The target is a GIY-YIG nuclease family protein from an unclassified Methyloligella, possibly a single domain of it.

Target sequence: MSGGWVYVLTNKPNGILYTGVTADLSRRVWQHRSGLSAYFTKRYSLNRLVWCEFHESIEAAIQKERNMKHWPRTWKVRLVLAMNPDWDDLYETINQ

Starting nanobody, numbered sequentially along the chain: EVQLVESGGGLVQAGGSLRLSCVASGISIDRATMAWYRQPPGNERDWVATITVGITIYADSVKGRFTVSRDNAKNTLYLQMNSLEPEDTATYYCWDIYNDIWGQGTLVTVSS

Predicted complex (target, then binder):
Amino acid sequence: MSGGWVYVLTNKPNGILYTGVTADLSRRVWQHRSGLSAYFTKRYSLNRLVWCEFHESIEAAIQKERNMKHWPRTWKVRLVLAMNPDWDDLYETINQ
Amino acid sequence: EVQLVESGGGLVQAGGSLRLSCVASGISIDRATMAWYRQPPGNERDWVATITVGITIYADSVKGRFTVSRDNAKNTLYLQMNSLEPEDTATYYCWDIYNDIWGQGTLVTVSS
């Protein structure tokens, strides 16, 4: 059973938030940064990876992503601040 | 019972090194999202570092000096602290972010 990632992109610290899910975090974020993603994320340059959570089951990751898309913004911001208070772009870390 | 226990704190001279341990019981730290925080005397708790699957990030004040690692066989999270400065004096806590479990802390005192 392959795992999956739930993740949050933004354009700037405390900016516009986009929640997604993928089996391959590095490639998915690369697609966003390369403009090869959905219109919304391309339109607003949502390419800074600021939060992610690994799940051992892709089905669990999909369910978490569905739940998070219905969360108030403040709950998503709280998750980001818990693990990444400085809003660092995590993309460089996952490629090293 | 789920528990995190920090150890390895103590008194060290500026420029020295310490390794802190955070031993988990009742949960696995494998692939967990864990953090180190510290509370300087008389101050609020400050973020030090976070580790999750494939990702480790550090506060700017400790970057290059501190390293987080985990040993899944011992169910232990480590904080290697090098080039310690008096400003690093604090009680250090480990935190399992998503289970919201904190350790009791271990005191690090850095003398000049």
């Amino acid at each position: 059973m392959s795992g999956g990632w739930v993740y949050v992109l933004t354009n700037k610290p405390n900016g516009i938030l986009y929640t997604g899910v993928t089996a391959d975090l590095s490639r998915r974020v690369w697609q966003h940064r390369s403009g090869l993603s959905a219109y919304f994320t391309k339109r607003y340059s949502l390419n800074r990876l600021v939060w992610c959570e690994f799940h051992e089951s892709i089905e669990a990751a999909i369910q978490k992503e569905r739940n998070m898309k219905h969360w108030p913004r403040t709950w998503k911001v709280r998750l980001v601040l818990a693990m990444n208070p400085d809003w660092d772009d995590l993309y460089e870390t996952i490629n090293q | 019972e789920v528990q995190l226990v920090e150890s390895g704190g103590g008194l060290v001279q500026a420029g020295g090194s310490l390794r802190l341990s955070c031993v988990a019981s009742g949960i696995s730290i494998d692939r967990a999202t864990m953090a180190w925080y510290r509370q300087p005397p008389g101050n609020e708790r400050d973020w030090v570092a976070t580790i999750t699957v494939g990702i480790t990030i550090y506060a700017d004040s400790v970057k290059g000096r501190f390293t987080v690692s985990r040993d899944n066989a011992k169910n232990t999270l480590y904080l290697q602290m090098n080039s310690l400065e008096p400003e690093d004096t604090a009680t250090y806590y480990c935190w399992d972010i998503y289970n919201d479990i904190w350790g009791q802390g271990t005191l690090v005192t850095v003398s000049s």

All structures and effects on binding are computed estimates that have not been tested by experiment.

The variant with alanine in place of the binder's Ile55 is predicted to engage the target far less strongly than the starting design does. Ile55, in CDR2, rests against the target's Leu90, Thr93 and Ile94. The variant has no reliable pose to inspect, but a lone methyl group probably cannot cover this largely hydrophobic patch.

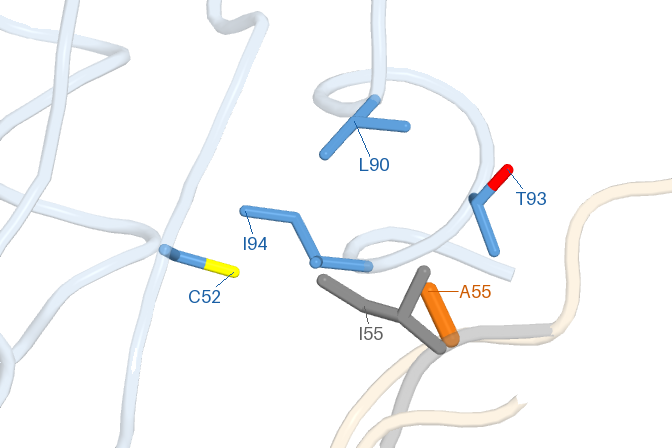
Alanine in place of Ile55, laid onto the earlier pose near target Leu90, Thr93 and Ile94, with the old side chain gray, the new one orange and target residues blue. Dashes in these pictures mark polar contacts in a single prediction; the text goes by what most predictions agree on, which may be fewer bonds.

Applied to the starting binder, isoleucine in place of Arg31 and phenylalanine in place of Thr50 are predicted to be highly detrimental. Arg31, in CDR1, lies against the target's Phe54 and forms a salt bridge with its Glu56. Thr50, in CDR2, touches the target's Met83 and hydrogen-bonds to its backbone. Neither replacement can make the corresponding polar interaction, though without a dependable model we cannot divide the blame.

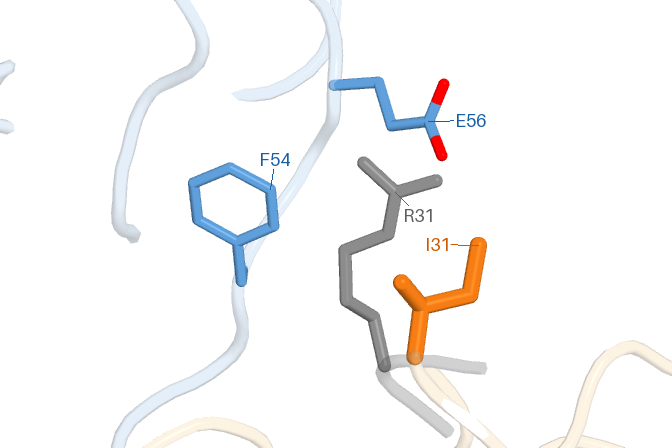
Isoleucine in place of Arg31, laid onto the earlier pose beside target Phe54 and Glu56.

Introduced together, isoleucine in place of Thr52 and leucine in place of Ile55 lower the predicted affinity. Thr52 only grazes the target's Met83, whereas Ile52 presses against both Met83 and Trp5. Leu55 keeps the target's Thr93 and Ile94 but loses Leu90. Added hydrophobic contact is evidently no guarantee of a better fit.

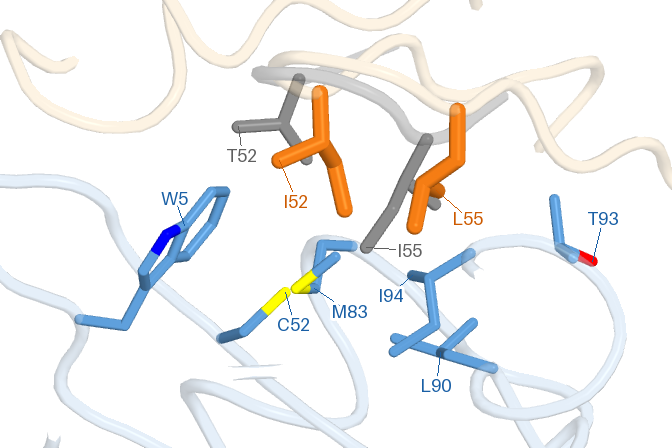
Isoleucine in place of Thr52 and leucine in place of Ile55, with target Trp5, Met83, Leu90, Thr93 and Ile94.

Next come arginine in place of Ile57 and valine in place of Tyr58, both in CDR2. The predicted outcome is a steep decline in binding. Ile57 sits on the target's Asn84 and Leu90, while Tyr58 just brushes its Asp88. No convincing complex emerges; one plausible cause is the charge brought up against Leu90.

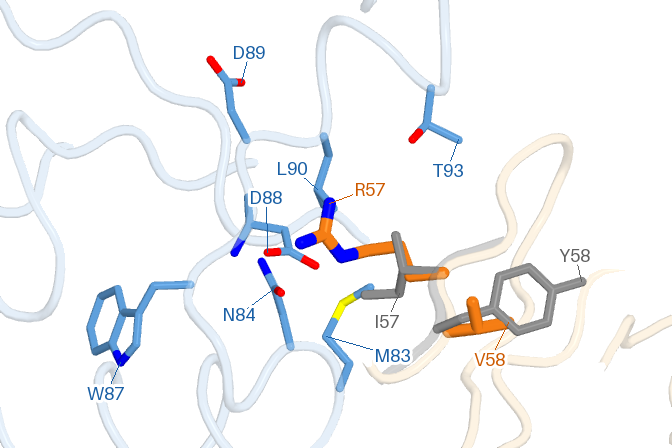
Arginine in place of Ile57 and valine in place of Tyr58, laid onto the earlier pose near target Asn84, Asp88 and Leu90.

With serine in place of Arg31, the modelled complex is about as stable as before. Ser31 makes no lasting contact, so the salt bridge to the target's Glu56 disappears. In CDR3, Ile97 also lets go of the target's Met83, and Tyr98 of its Glu53. The exposed salt bridge seems dispensable, perhaps because water solvates both charges well. The starting design remains the best so far.

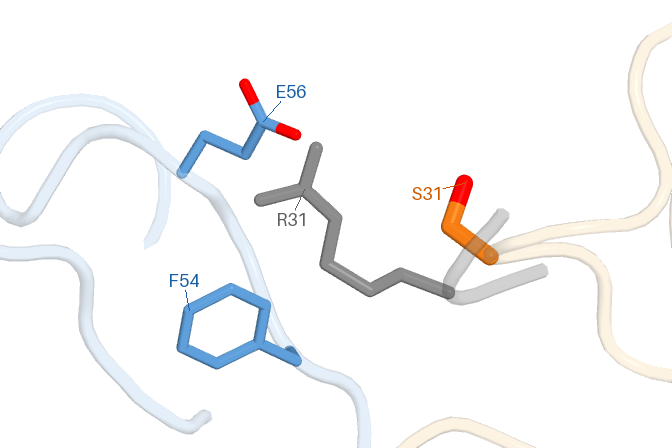
Serine in place of Arg31, beside target Phe54 and Glu56.

The variant with leucine in place of both Arg31 and Ile55 is predicted to engage the target more strongly, and becomes the best design so far. Leu31 rests on the target's Glu56 without a salt bridge. Leu55 touches the target's Met83, Thr93 and Ile94, while the binder's Ile97 loses Met83. Neither leucine is tested alone, but since Leu55 appears in this gain, suspicion for the earlier decline shifts toward its partner there, Ile52.

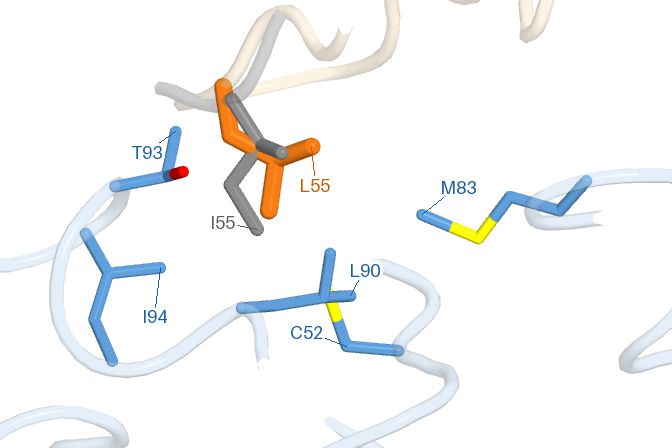
Leucine in place of Ile55, among target Met83, Leu90, Thr93 and Ile94.

Applied to this new binder, asparagine in place of Val53 is predicted to be very damaging. Val53, in CDR2, nestles against Trp5 and Phe54 on the target's strands. The variant's pose is uncertain, but a polar amide would probably pay to shed its water against these aromatic rings and get little back.

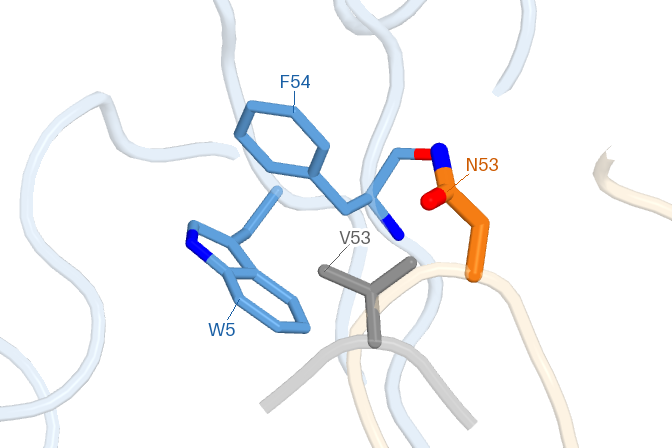
Asparagine in place of Val53, with target Trp5 and Phe54.

Introducing tyrosine in place of Thr52 severely compromises the predicted affinity. The threonine scarcely reaches the target's Met83, and the tyrosine variant finds no trustworthy pose. Both larger residues tried here accompany a decline, which suggests that space is limited.

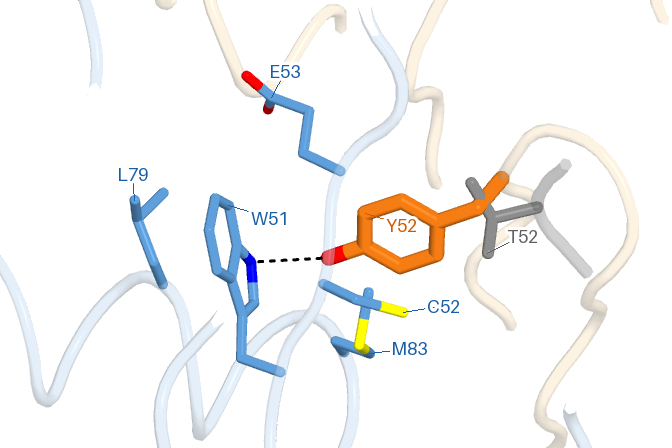
Tyrosine in place of Thr52, near target Trp51, Cys52, Glu53, Leu79 and Met83.

Another substitution puts alanine in place of Val53. The computed outcome is a decline, though milder than with asparagine. Ala53 retains the target's Phe54 but no longer reaches Trp5, and the binder's Leu31 now touches Phe54 too. The site appears to need a nonpolar side chain large enough to meet both rings.

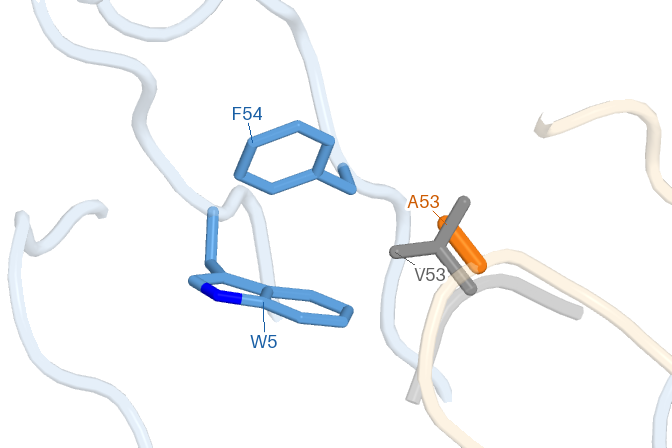
Alanine in place of Val53, with target Trp5 and Phe54.

With arginine in place of Thr33 and glycine in place of Tyr98, the complex is predicted to be much less stable. Thr33, in CDR1, lightly touches the target's Met83, and Tyr98 hydrogen-bonds to its Trp51. Arginine may crowd the methionine, or glycine may loosen CDR3; no reliable structure is available to decide.

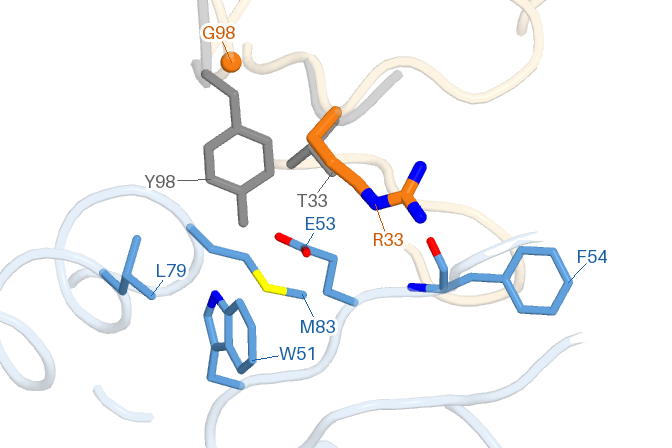
Arginine in place of Thr33 and glycine in place of Tyr98, laid onto the earlier pose near target Trp51, Glu53 and Met83.

The variant with valine in place of Thr50 and arginine in place of Tyr58 is expected to bind far less strongly than the best design so far. It yields no credible pose. Valine has nearly threonine's shape but lacks the hydroxyl, so losing the hydrogen bond to the target's Met83 backbone is a tempting explanation. Arg58, replacing a marginal contact with the target's Asp88, could also contribute.

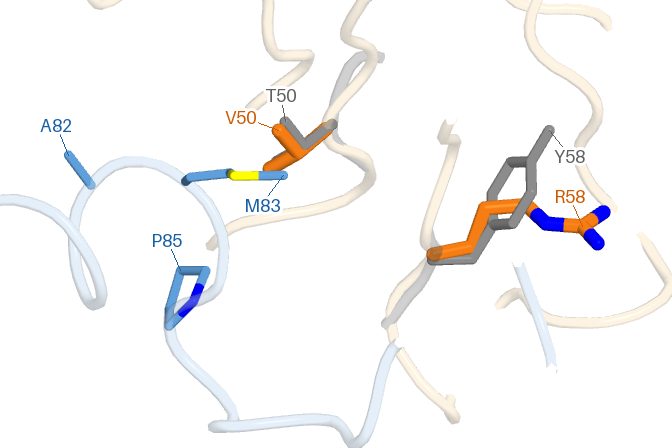
Valine in place of Thr50 and arginine in place of Tyr58, laid onto the earlier pose near target Ala82, Met83 and Pro85.

Applied together, threonine in place of Ser28 and glycine in place of Tyr58 are predicted to benefit binding, and both are carried forward. Position 28, in CDR1, makes no persistent contact either way, and position 58 stays at most marginally in touch with the target's Asp88. Elsewhere, Tyr98 gains the target's Leu79 and Trp95 loses its Ala82. These contacts do not explain the gain, but the ring at 58 is apparently unnecessary.

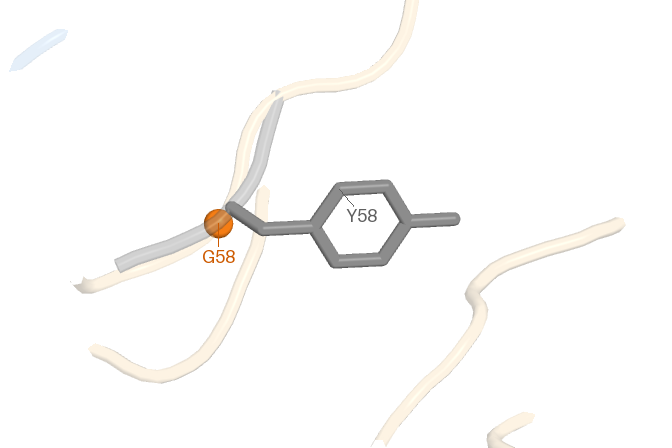
Glycine in place of Tyr58, with no target residue close enough to be drawn.

Introduced into this binder, valine in place of Leu31 and serine in place of Ile57 sharply reduce the predicted affinity, leaving no well-defined pose. In the best design so far, Leu31 covers the target's Phe54 and Glu56, and Ile57 its Asn84 and Leu90. Since serine was tolerated at 31 in the starting design, the lost hydrophobic bulk at 57 is the likelier cause, although branched valine may fit poorly too.

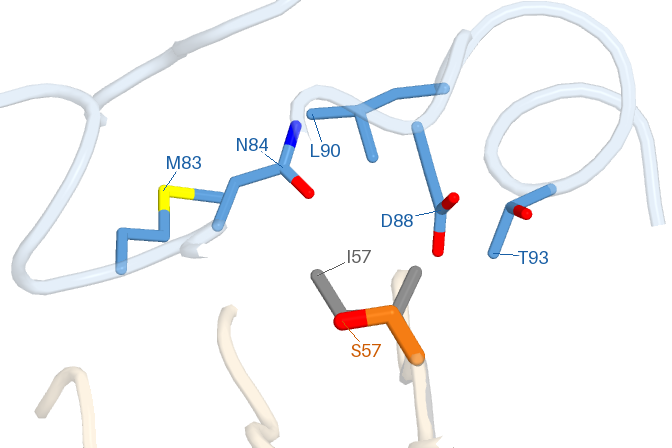
Serine in place of Ile57, laid onto the earlier pose near target Met83, Asn84 and Leu90.

Next come lysine in place of Leu31 and threonine in place of Gly54. The predicted outcome is a large decline. Lysine could in principle pair with the target's Glu56, as arginine did, but no reliable complex forms in the model. Gly54 skims the target's Thr93 and Ile94, so a side chain there may collide with them or strain the CDR2 turn.

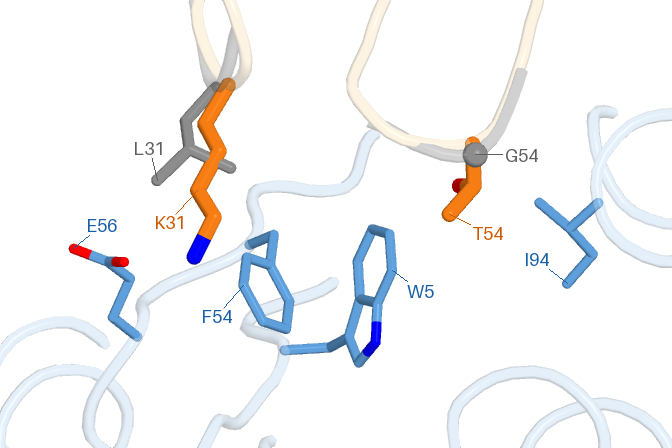
Lysine in place of Leu31 and threonine in place of Gly54, laid onto the earlier pose near target Trp5, Phe54, Glu56 and Ile94.

With threonine in place of Tyr98, the modelled complex is more stable, and this becomes the best design so far. Thr98 makes no steady contact, giving up the hydrogen bond to the target's Trp51 and the packing on its Leu79. In exchange, the binder's framework Tyr37 hydrogen-bonds to the backbone of the target's Ala82, and Trp95 regains that residue. The smaller side chain may let the binder settle closer to this helix.

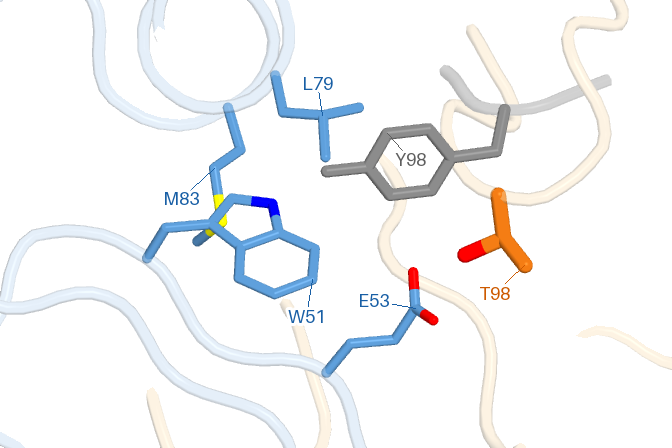
Threonine in place of Tyr98, near target Trp51, Glu53, Leu79 and Met83.

The variant with alanine in place of Thr50 and isoleucine in place of Gly54 is predicted to engage the target far less strongly, and its pose is unresolved. Alanine cannot keep the side-chain hydrogen bond to the target's Met83, and isoleucine adds bulk beside its Thr93 and Ile94. Either could be responsible.

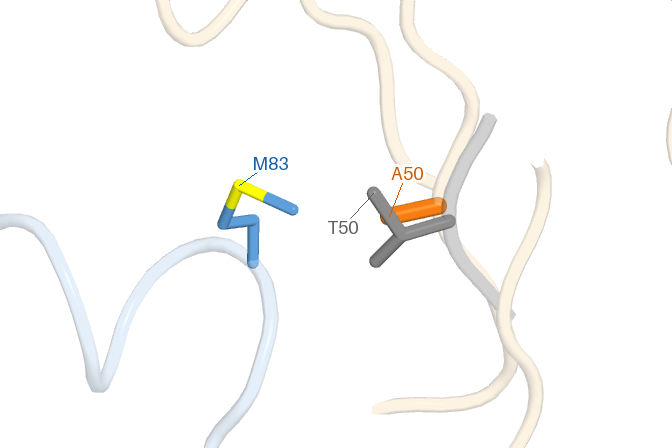
Alanine in place of Thr50, beside target Met83.

The best design overall carries Thr28, Leu31, Leu55, Gly58 and Thr98. It is predicted to bind far better than the starting design, with a confidently modelled interface.

Final sequence: EVQLVESGGGLVQAGGSLRLSCVASGITIDLATMAWYRQPPGNERDWVATITVGLTIGADSVKGRFTVSRDNAKNTLYLQMNSLEPEDTATYYCWDITNDIWGQGTLVTVSS

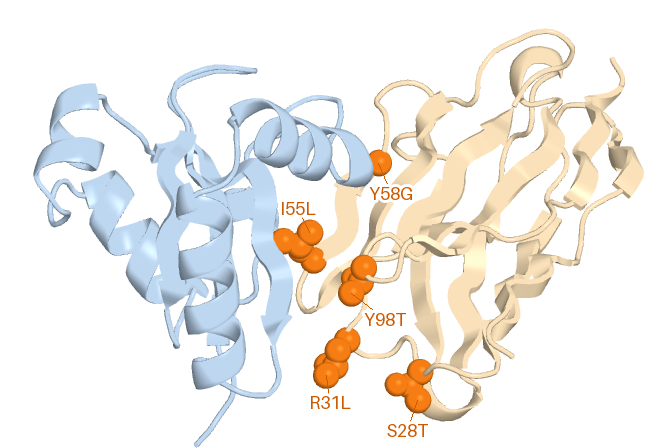
The final complex, with the target pale blue, the binder pale orange and side chains that differ from the start as orange spheres.

The predictions favor a binder whose CDR2 presents fitted aliphatic side chains: Val53 against the target's Trp5 and Phe54, Leu55 against its Leu90, Thr93 and Ile94, and Ile57 against its Asn84 and Leu90. They also favor hydroxyls that meet the target's backbone, Thr50 at Met83 and Tyr37 at Ala82. The binder's Thr33, Trp95 and Ile97 pack around those same two residues, and its Trp47 lies on the target's Pro85 and Asp86. Leucine serves at binder position 31 without a salt bridge, and small residues suit 58 and 98.

The models argue against shrinking binder positions 53 or 55, making 53 polar, or putting a large ring at 52. Replacing Thr50 or Ile57, enlarging Gly54 and placing arginine at 33 also look risky, although these were only tried alongside other substitutions. The binder's Asp60 remains close to the target's Asp86, a possible repulsion that no variant tests.